# Substitutions in a nanobody modelled against a bacterial four-helix bundle protein

Target, a bacterial four-helix bundle protein: MTTSKYDLEDRAFNFAADVRLFCKNLTKSLINMDDIKQVIRSSGSVGANYIEANEPLGAKDFKMRLKIARKEAKESRYWLKLIKISSEIEEVNKIEELIQEATELNKILSSIINKAKD

Starting nanobody (VHH), numbered sequentially: EVQLLESGGGLVQAGDSLRLSCAASGRTSSTNTSGWFRQAPGKEREFVAAIIFIGGNTYYADSVKGRFTISRDNAKNTVYLQMNSLKPEDTAIYYCAARELMSPRFAGKPNYMDYWGQGTQVTVSS

Predicted starting complex, target first:
């Protein structure tokens, strides 16, 4: 065991919080409103499902919750890329930071899933 | 807009301690991460320590781990850097910085900071 499960909980929370902070400052439009709604949901779900994985009902439940968390990280990255296209963004570094963090969360979760055998 | 004001710098002897303060004013609710950077003469500004306000997680450069402690007084919007066992190599201008986002991946990179203080000099004589 190299990384505390609580370190990843905090990291997932920070990601979800940063998505909310970024979206709060966006000019909303008919084009980007649904994308924003979707990323708010998906970014929160990364951490929520990881929290559920830390209290599993069994080995299959642990891996299932991790796969759901990973799916939500991939989905968050997808919505962030769409928001980058659909929105007027003054600070491009901030949305690129979020896209990269979603990518890193996906990699971390994949590593944990691969180590969590049947 | 957030204003950051450092204080507590000075001249000390090797082995001494100092505490730096960074008082934030203005739209302080718009910042969620703060950190300390330092710049020695002829060198690039380097990361020292960072704190993420929600949760209180802290991060340190390897050169200061175990000697420096970053902390925050939430009520006063003030961030502290307790510097113990100071060395001549710690001599630098120390800058307080703050940012809106809280992901730690970029908290140690100067280009990702949103606000900067003017700096306070710390001189450690041997």
């Amino acid at each position: 065991m190299t990384t505390s499960k609580y370190d990843l909980e905090d990291r997932a929370f920070n990601f979800a919080a940063d998505v909310r902070l970024f979206c709060k400052n966006l000019t909303k439009s008919l084009i980007n409103m649904d994308d924003i709604k979707q990323v708010i949901r998906s970014s929160g779900s990364v951490g929520a499902n990881y929290i559920e994985a830390n209290e599993p009902l069994g080995a299959k439940d642990f891996k299932m919750r991790l796969k759901i968390a990973r799916k939500e990280a991939k989905e968050s990255r997808y919505w962030l890329k769409l928001i980058k296209i659909s929105s007027e963004i003054e600070e491009v570094n901030k949305i690129e930071e979020l896209i990269q963090e979603a990518t890193e969360l996906n990699k971390i979760l994949s590593s944990i899933i691969n180590k969590a055998k049947d | 807009e957030v204003q950051l004001l450092e204080s507590g710098g000075g001249l000390v002897q090797a082995g001494d301690s100092l505490r730096l303060s960074c008082a934030a004013s203005g739209r302080t609710s718009s910042t969620n991460t703060s950190g300390w950077f330092r710049q020695a003469p002829g060198k690039e500004r380097e990361f020292v320590a960072a704190i993420i306000f929600i949760g209180g997680n802290t991060y340190y450069a390897d050169s200061v781990k175990g000697r420096f402690t970053i902390s925050r007084d939430n009520a006063k919007n003030t961030v502290y850097l307790q510097m113990n066992s100071l060395k001549p190599e710690d001599t630098a201008i120390y800058y307080c910085a703050a940012r809106e986002l809280m992901s730690p991946r970029f908290a140690g990179k100067p280009n990702y900071m949103d606000y900067w203080g003017q700096g306070t000099q710390v001189t450690v004589s041997s």

All structures and effects on binding described here are computed predictions, not laboratory measurements.

1. R99M+E100D+L101F+S103D, in CDR3, comes out behind the starting nanobody in the prediction. Neither is placed reliably on the target, so contacts cannot explain the difference. The starting sequence remains the template, the best design so far and the basis of the next mutant.

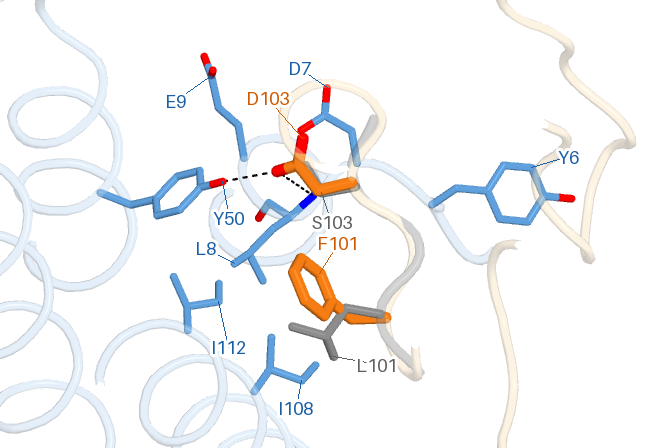
L101F and S103D near target Tyr6, Asp7, Leu8 and Glu9, with the old binder laid onto the new pose (old side chains gray, new ones orange, target residues blue). Dashes in these pictures mark polar contacts in a single prediction; the text counts only contacts that most of the models share.

2. N57Q performs about level with the template in silico. It lengthens a CDR2 amide side chain by one carbon, leaves the binding position uncertain and is not kept.

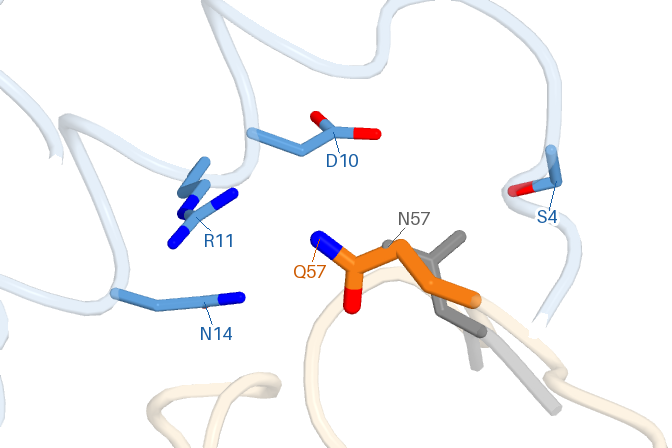
N57Q with target Ser4, Asp10, Arg11 and Asn14.

3. L101V is expected to hurt binding. Valine offers less hydrophobic reach than leucine, but without a dependable model of the complex, no lost contact can be identified.

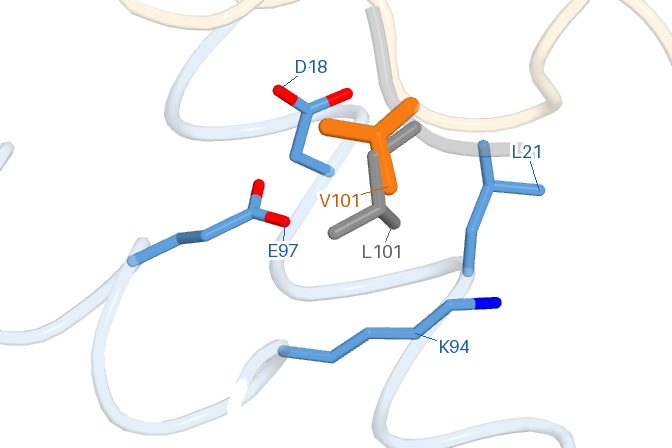
L101V with target Asp18, Leu21, Lys94 and Glu97.

4. N32S underperforms in silico. A short hydroxyl side chain replaces an amide in CDR1, and the docking remains too uncertain to suggest why this matters.

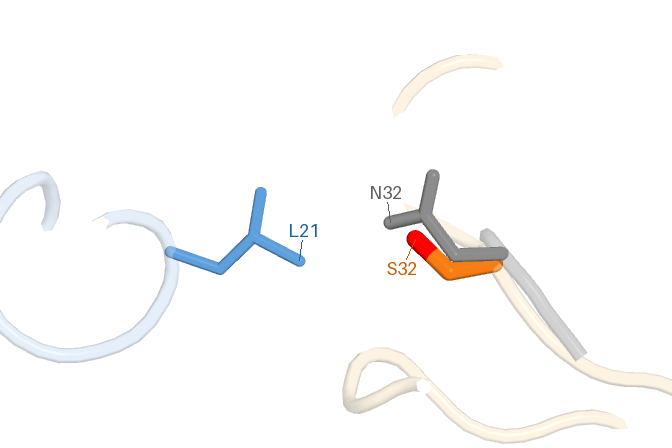
N32S with target Leu21.

5. D114R comes out behind in the prediction. It turns a negative charge in CDR3 positive, again with no trustworthy interface to interpret.

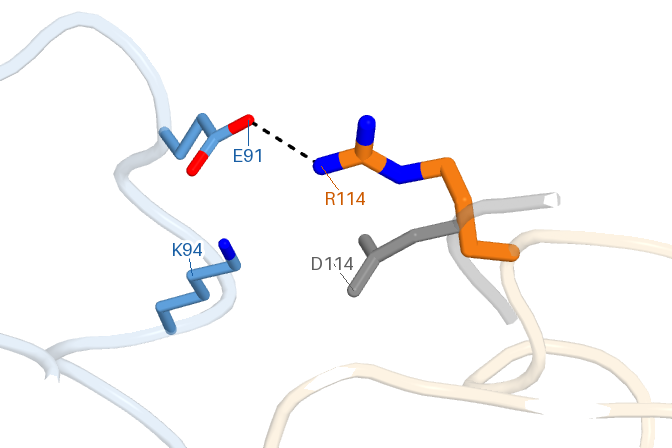
D114R with target Glu91 and Lys94.

6. M102I is expected to help binding and becomes the template. The nanobody now takes a defined position, with its Ile102 resting against target Asn14 and Ala17 and forming a main-chain hydrogen bond to target Asp18. Isoleucine is branched and less flexible than methionine, which may steady CDR3 against this helix, where the small alanine leaves room for a compact hydrophobic group.

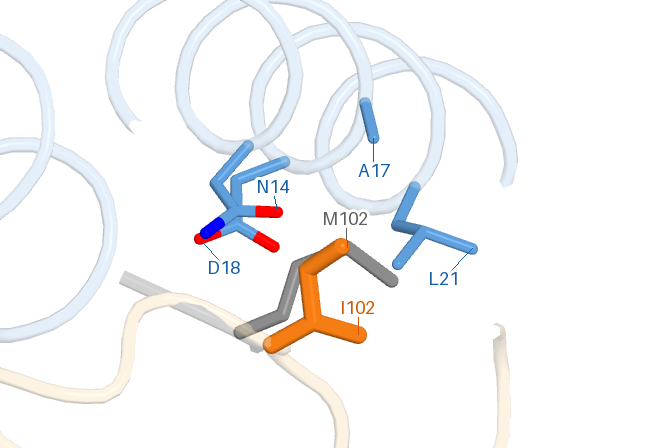
M102I with target Asn14, Ala17, Asp18 and Leu21.

7. N32V underperforms the new template in silico. Both asparagine and valine lie against target Leu21, so the contacts do not account for the loss. A more hydrophobic partner for that leucine brings no predicted benefit here.

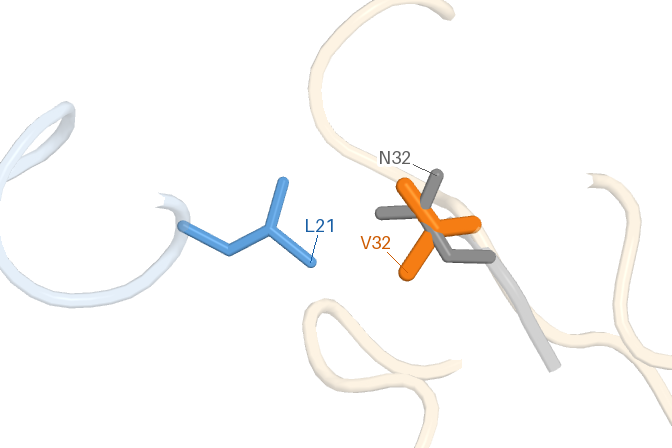
N32V with target Leu21.

8. R99E+E100Q+L101A+A107V comes out far behind in the prediction, and its placement is no longer reliable. In the template, binder Arg99 forms a salt bridge with target Glu97, while binder Glu100 forms one with target Lys94 and hydrogen-bonds to target Asn25. Binder Leu101 lies against target Asp18 and Lys94, and binder Ala107 only grazes target Met1. Reversing one charge, neutralizing another and trimming the leucine plausibly dismantles this patch, although the individual effects cannot be separated.

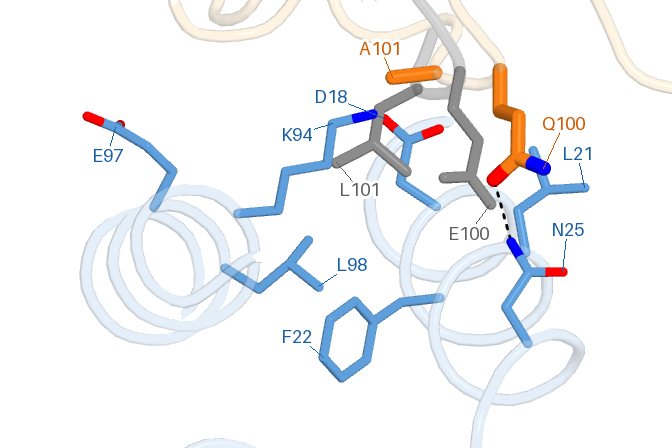
E100Q and L101A with target Asp18, Leu21, Asn25, Lys94 and Glu97.

9. Y59F+I102R+R105A+F106Y is expected to hurt binding severely, and it too lacks a well-defined position on the target. In the template, binder Tyr59 in CDR2 contacts target Met1, and binder Phe106 contacts target Glu97. Binder Arg105 forms a salt bridge with target Glu101 but also sits near the like-charged target Arg11. A long, charged arginine probably suits the Ile102 site beside target Ala17 poorly, but this mutant does not isolate that substitution.

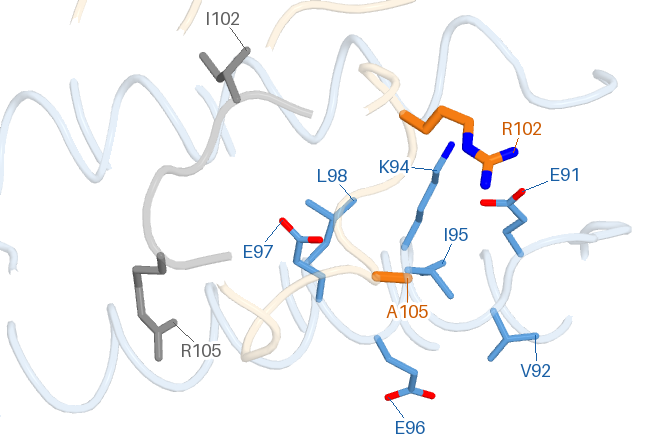
I102R and R105A near target Glu91, Lys94, Glu97 and Leu98, with the mutant laid onto the earlier design's pose.

10. S103N outperforms the template in silico and replaces it. Binder Asn103 keeps the main-chain hydrogen bond that serine made to target Asp18, while the salt bridge between binder Arg105 and target Glu101 disappears. These contacts do not explain the gain, though they suggest that this salt bridge is dispensable.

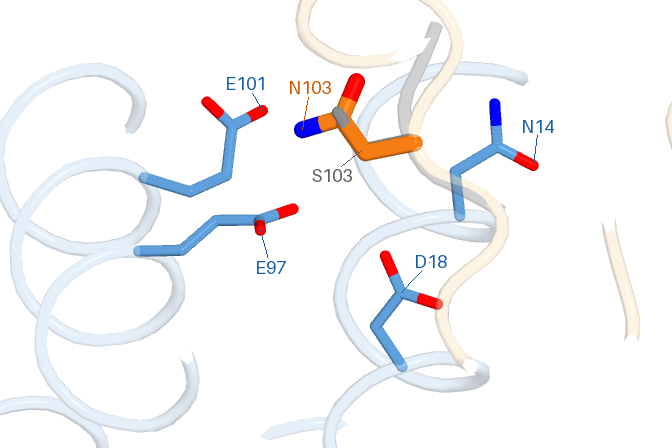
S103N with target Asn14, Asp18, Glu97 and Glu101.

11. L101F leaves predicted binding essentially unchanged and is not adopted. Where leucine touched target Asp18 and Lys94, the larger ring also reaches target Leu21, Phe22, Glu97 and Leu98, and binder Asn103 gains a hydrogen bond to target Glu101. The partly hydrophobic surface between the helices accommodates an aromatic group, but wider contact alone does not improve the prediction.

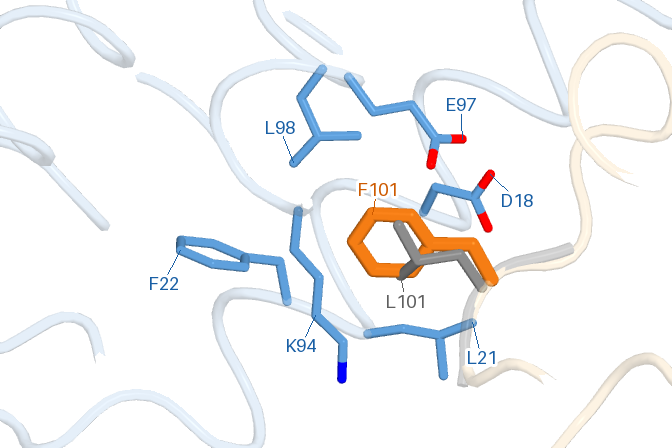
L101F with target Asp18, Leu21, Phe22, Lys94, Glu97 and Leu98.

12. E100N+L101F+F106Y+Y112K comes out ahead in the prediction, and all four substitutions enter the template. Binder Phe101 makes the same broad contact as in mutant 11, and the bond from binder Asn103 to target Glu101 reappears. Binder Asn100 gives up the glutamate's bonds to target Asn25 and Lys94 and only brushes those residues and Leu21. Binder Tyr106 lies against target Glu97, as phenylalanine did. Binder Lys112 lightly touches target Asn93, Lys94 and Glu97, whereas tyrosine grazed only Glu97. Binder Arg99 also ends up near the like-charged target Lys94. Because L101F alone was neutral, the gain appears to require at least one of the other substitutions. A more positive CDR3 may suit the acidic residues on this face.

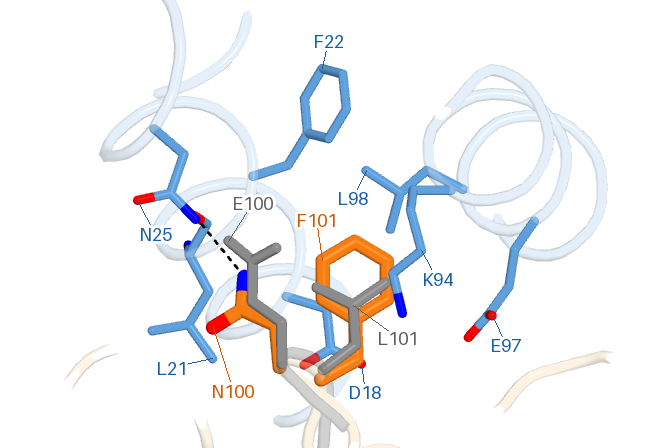
L101F and E100N with target Asp18, Leu21, Phe22, Asn25, Lys94 and Leu98.

13. N111G makes no appreciable difference in silico and is not kept. Neither side chain option at this CDR3 position gives a consistent contact with the target, which may be why losing the amide is tolerated.

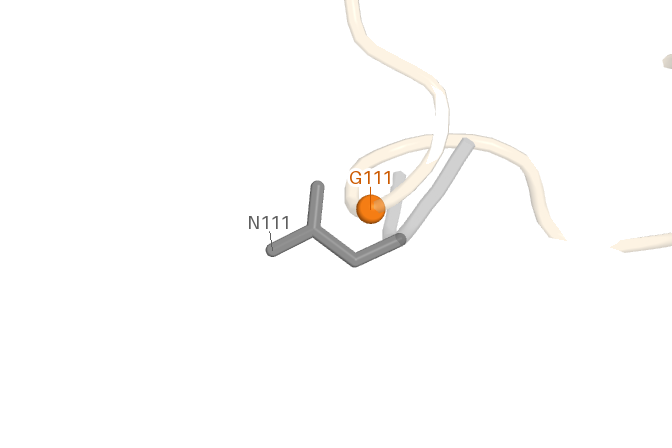
N111G, with no target residue close enough to be drawn.

14. A107V is predicted to be neutral, and the template stands. Neither alanine nor valine engages the target steadily, so the added hydrophobic bulk has no apparent partner.

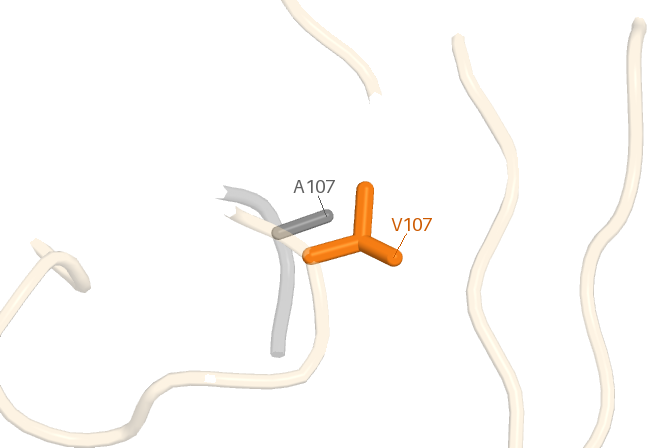
A107V, with no target residue close enough to be drawn.

15. I102Y+P104Y+R105Y+D114Q underperforms by a wide margin in silico. The nanobody shifts on the target. Binder Tyr102 keeps the isoleucine's contacts and also presses against target Asp18 and Leu21. Binder Tyr104 meets target Met1, whereas proline skimmed target Asn14, and binder Tyr106 gains contact with target Gln100 and Glu101. Binder Tyr105 lies against target Arg11 without the arginine's like charge, and binder Arg99 is no longer close to target Lys94. Binder Gln114 removes a like charge near target Glu91 but loses the aspartate's salt bridge to Lys94. Added bulk, the loss of proline's rigidity or the missing salt bridge may outweigh the extra contacts and reduced repulsion.

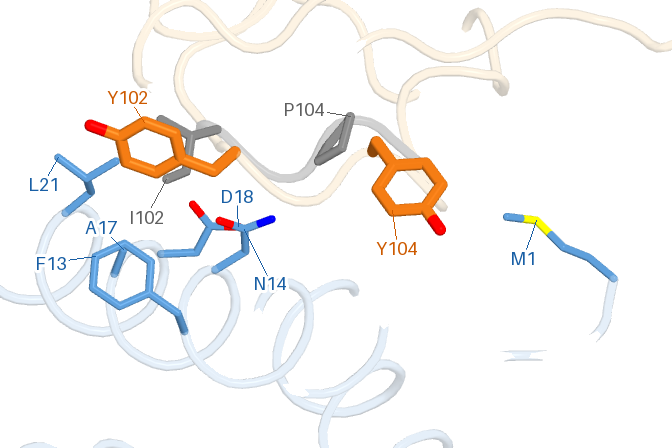
I102Y and P104Y with target Met1, Phe13, Asn14, Ala17, Asp18 and Leu21.

16. N32D is expected to hurt binding and is not kept. Aspartate contacts target Leu21 more fully than asparagine did, and binder Asn100 gains a hydrogen bond to target Lys94, so the contacts offer no clear explanation. Since serine and valine also underperformed, asparagine may help shape CDR1.

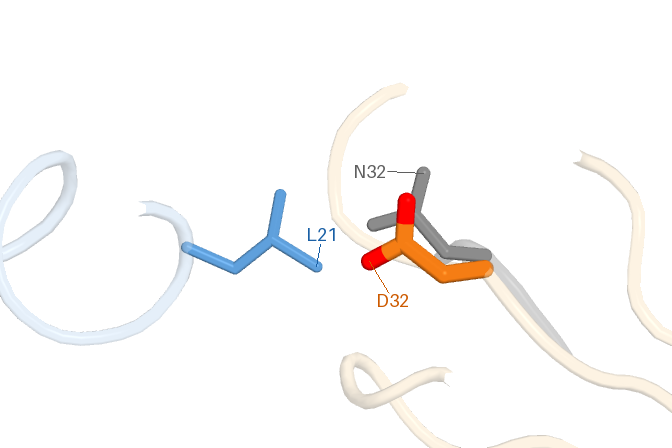
N32D with target Leu21.

Mutant 12 is the best design overall, carrying E100N+L101F+M102I+S103N+F106Y+Y112K relative to the start. It comes out far ahead of the starting nanobody in the prediction, with a moderately confident interface.

Final nanobody: EVQLLESGGGLVQAGDSLRLSCAASGRTSSTNTSGWFRQAPGKEREFVAAIIFIGGNTYYADSVKGRFTISRDNAKNTVYLQMNSLKPEDTAIYYCAARNFINPRYAGKPNKMDYWGQGTQVTVSS

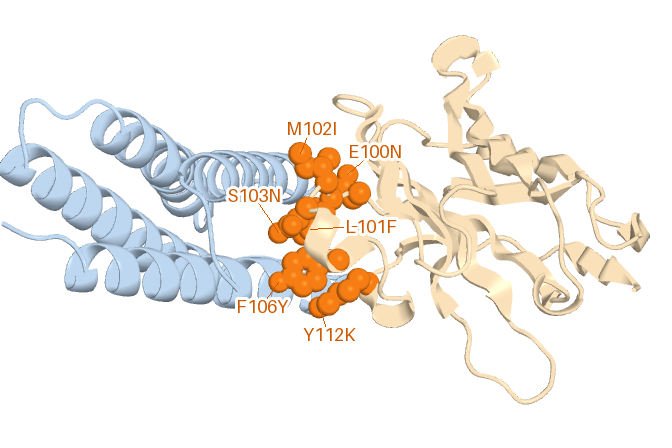
The final complex, with the target pale blue, the binder pale orange and side chains that differ from the start as orange spheres.

The predictions favor a binder whose CDR3 spans two target helices, one bearing Asn14, Ala17, Asp18, Leu21 and Phe22, the other Lys94, Glu97, Leu98 and Glu101. The clearest single gains come from a compact, branched isoleucine at binder position 102 and asparagine at 103, both with main-chain hydrogen bonds to target Asp18. Position 101 suits a large hydrophobic side chain, with phenylalanine matching leucine and valine falling behind. In the final model, binder Arg99 and Asp114 form salt bridges with target Glu97 and Lys94, respectively, binder Arg105 lies against target Arg11, and the Tyr106 ring covers target Glu97. Binder Asn100 and Lys112 are supported only in combination with Phe101 and Tyr106.

The predictions disfavor replacing binder Asn32 with serine, valine or aspartate, shrinking position 101 and reversing the charge at 114. Mutants that remove Arg99 or put arginine or tyrosine at 102 also fare poorly, although each carries other substitutions. Additional contacts are not in themselves a sign of better predicted binding.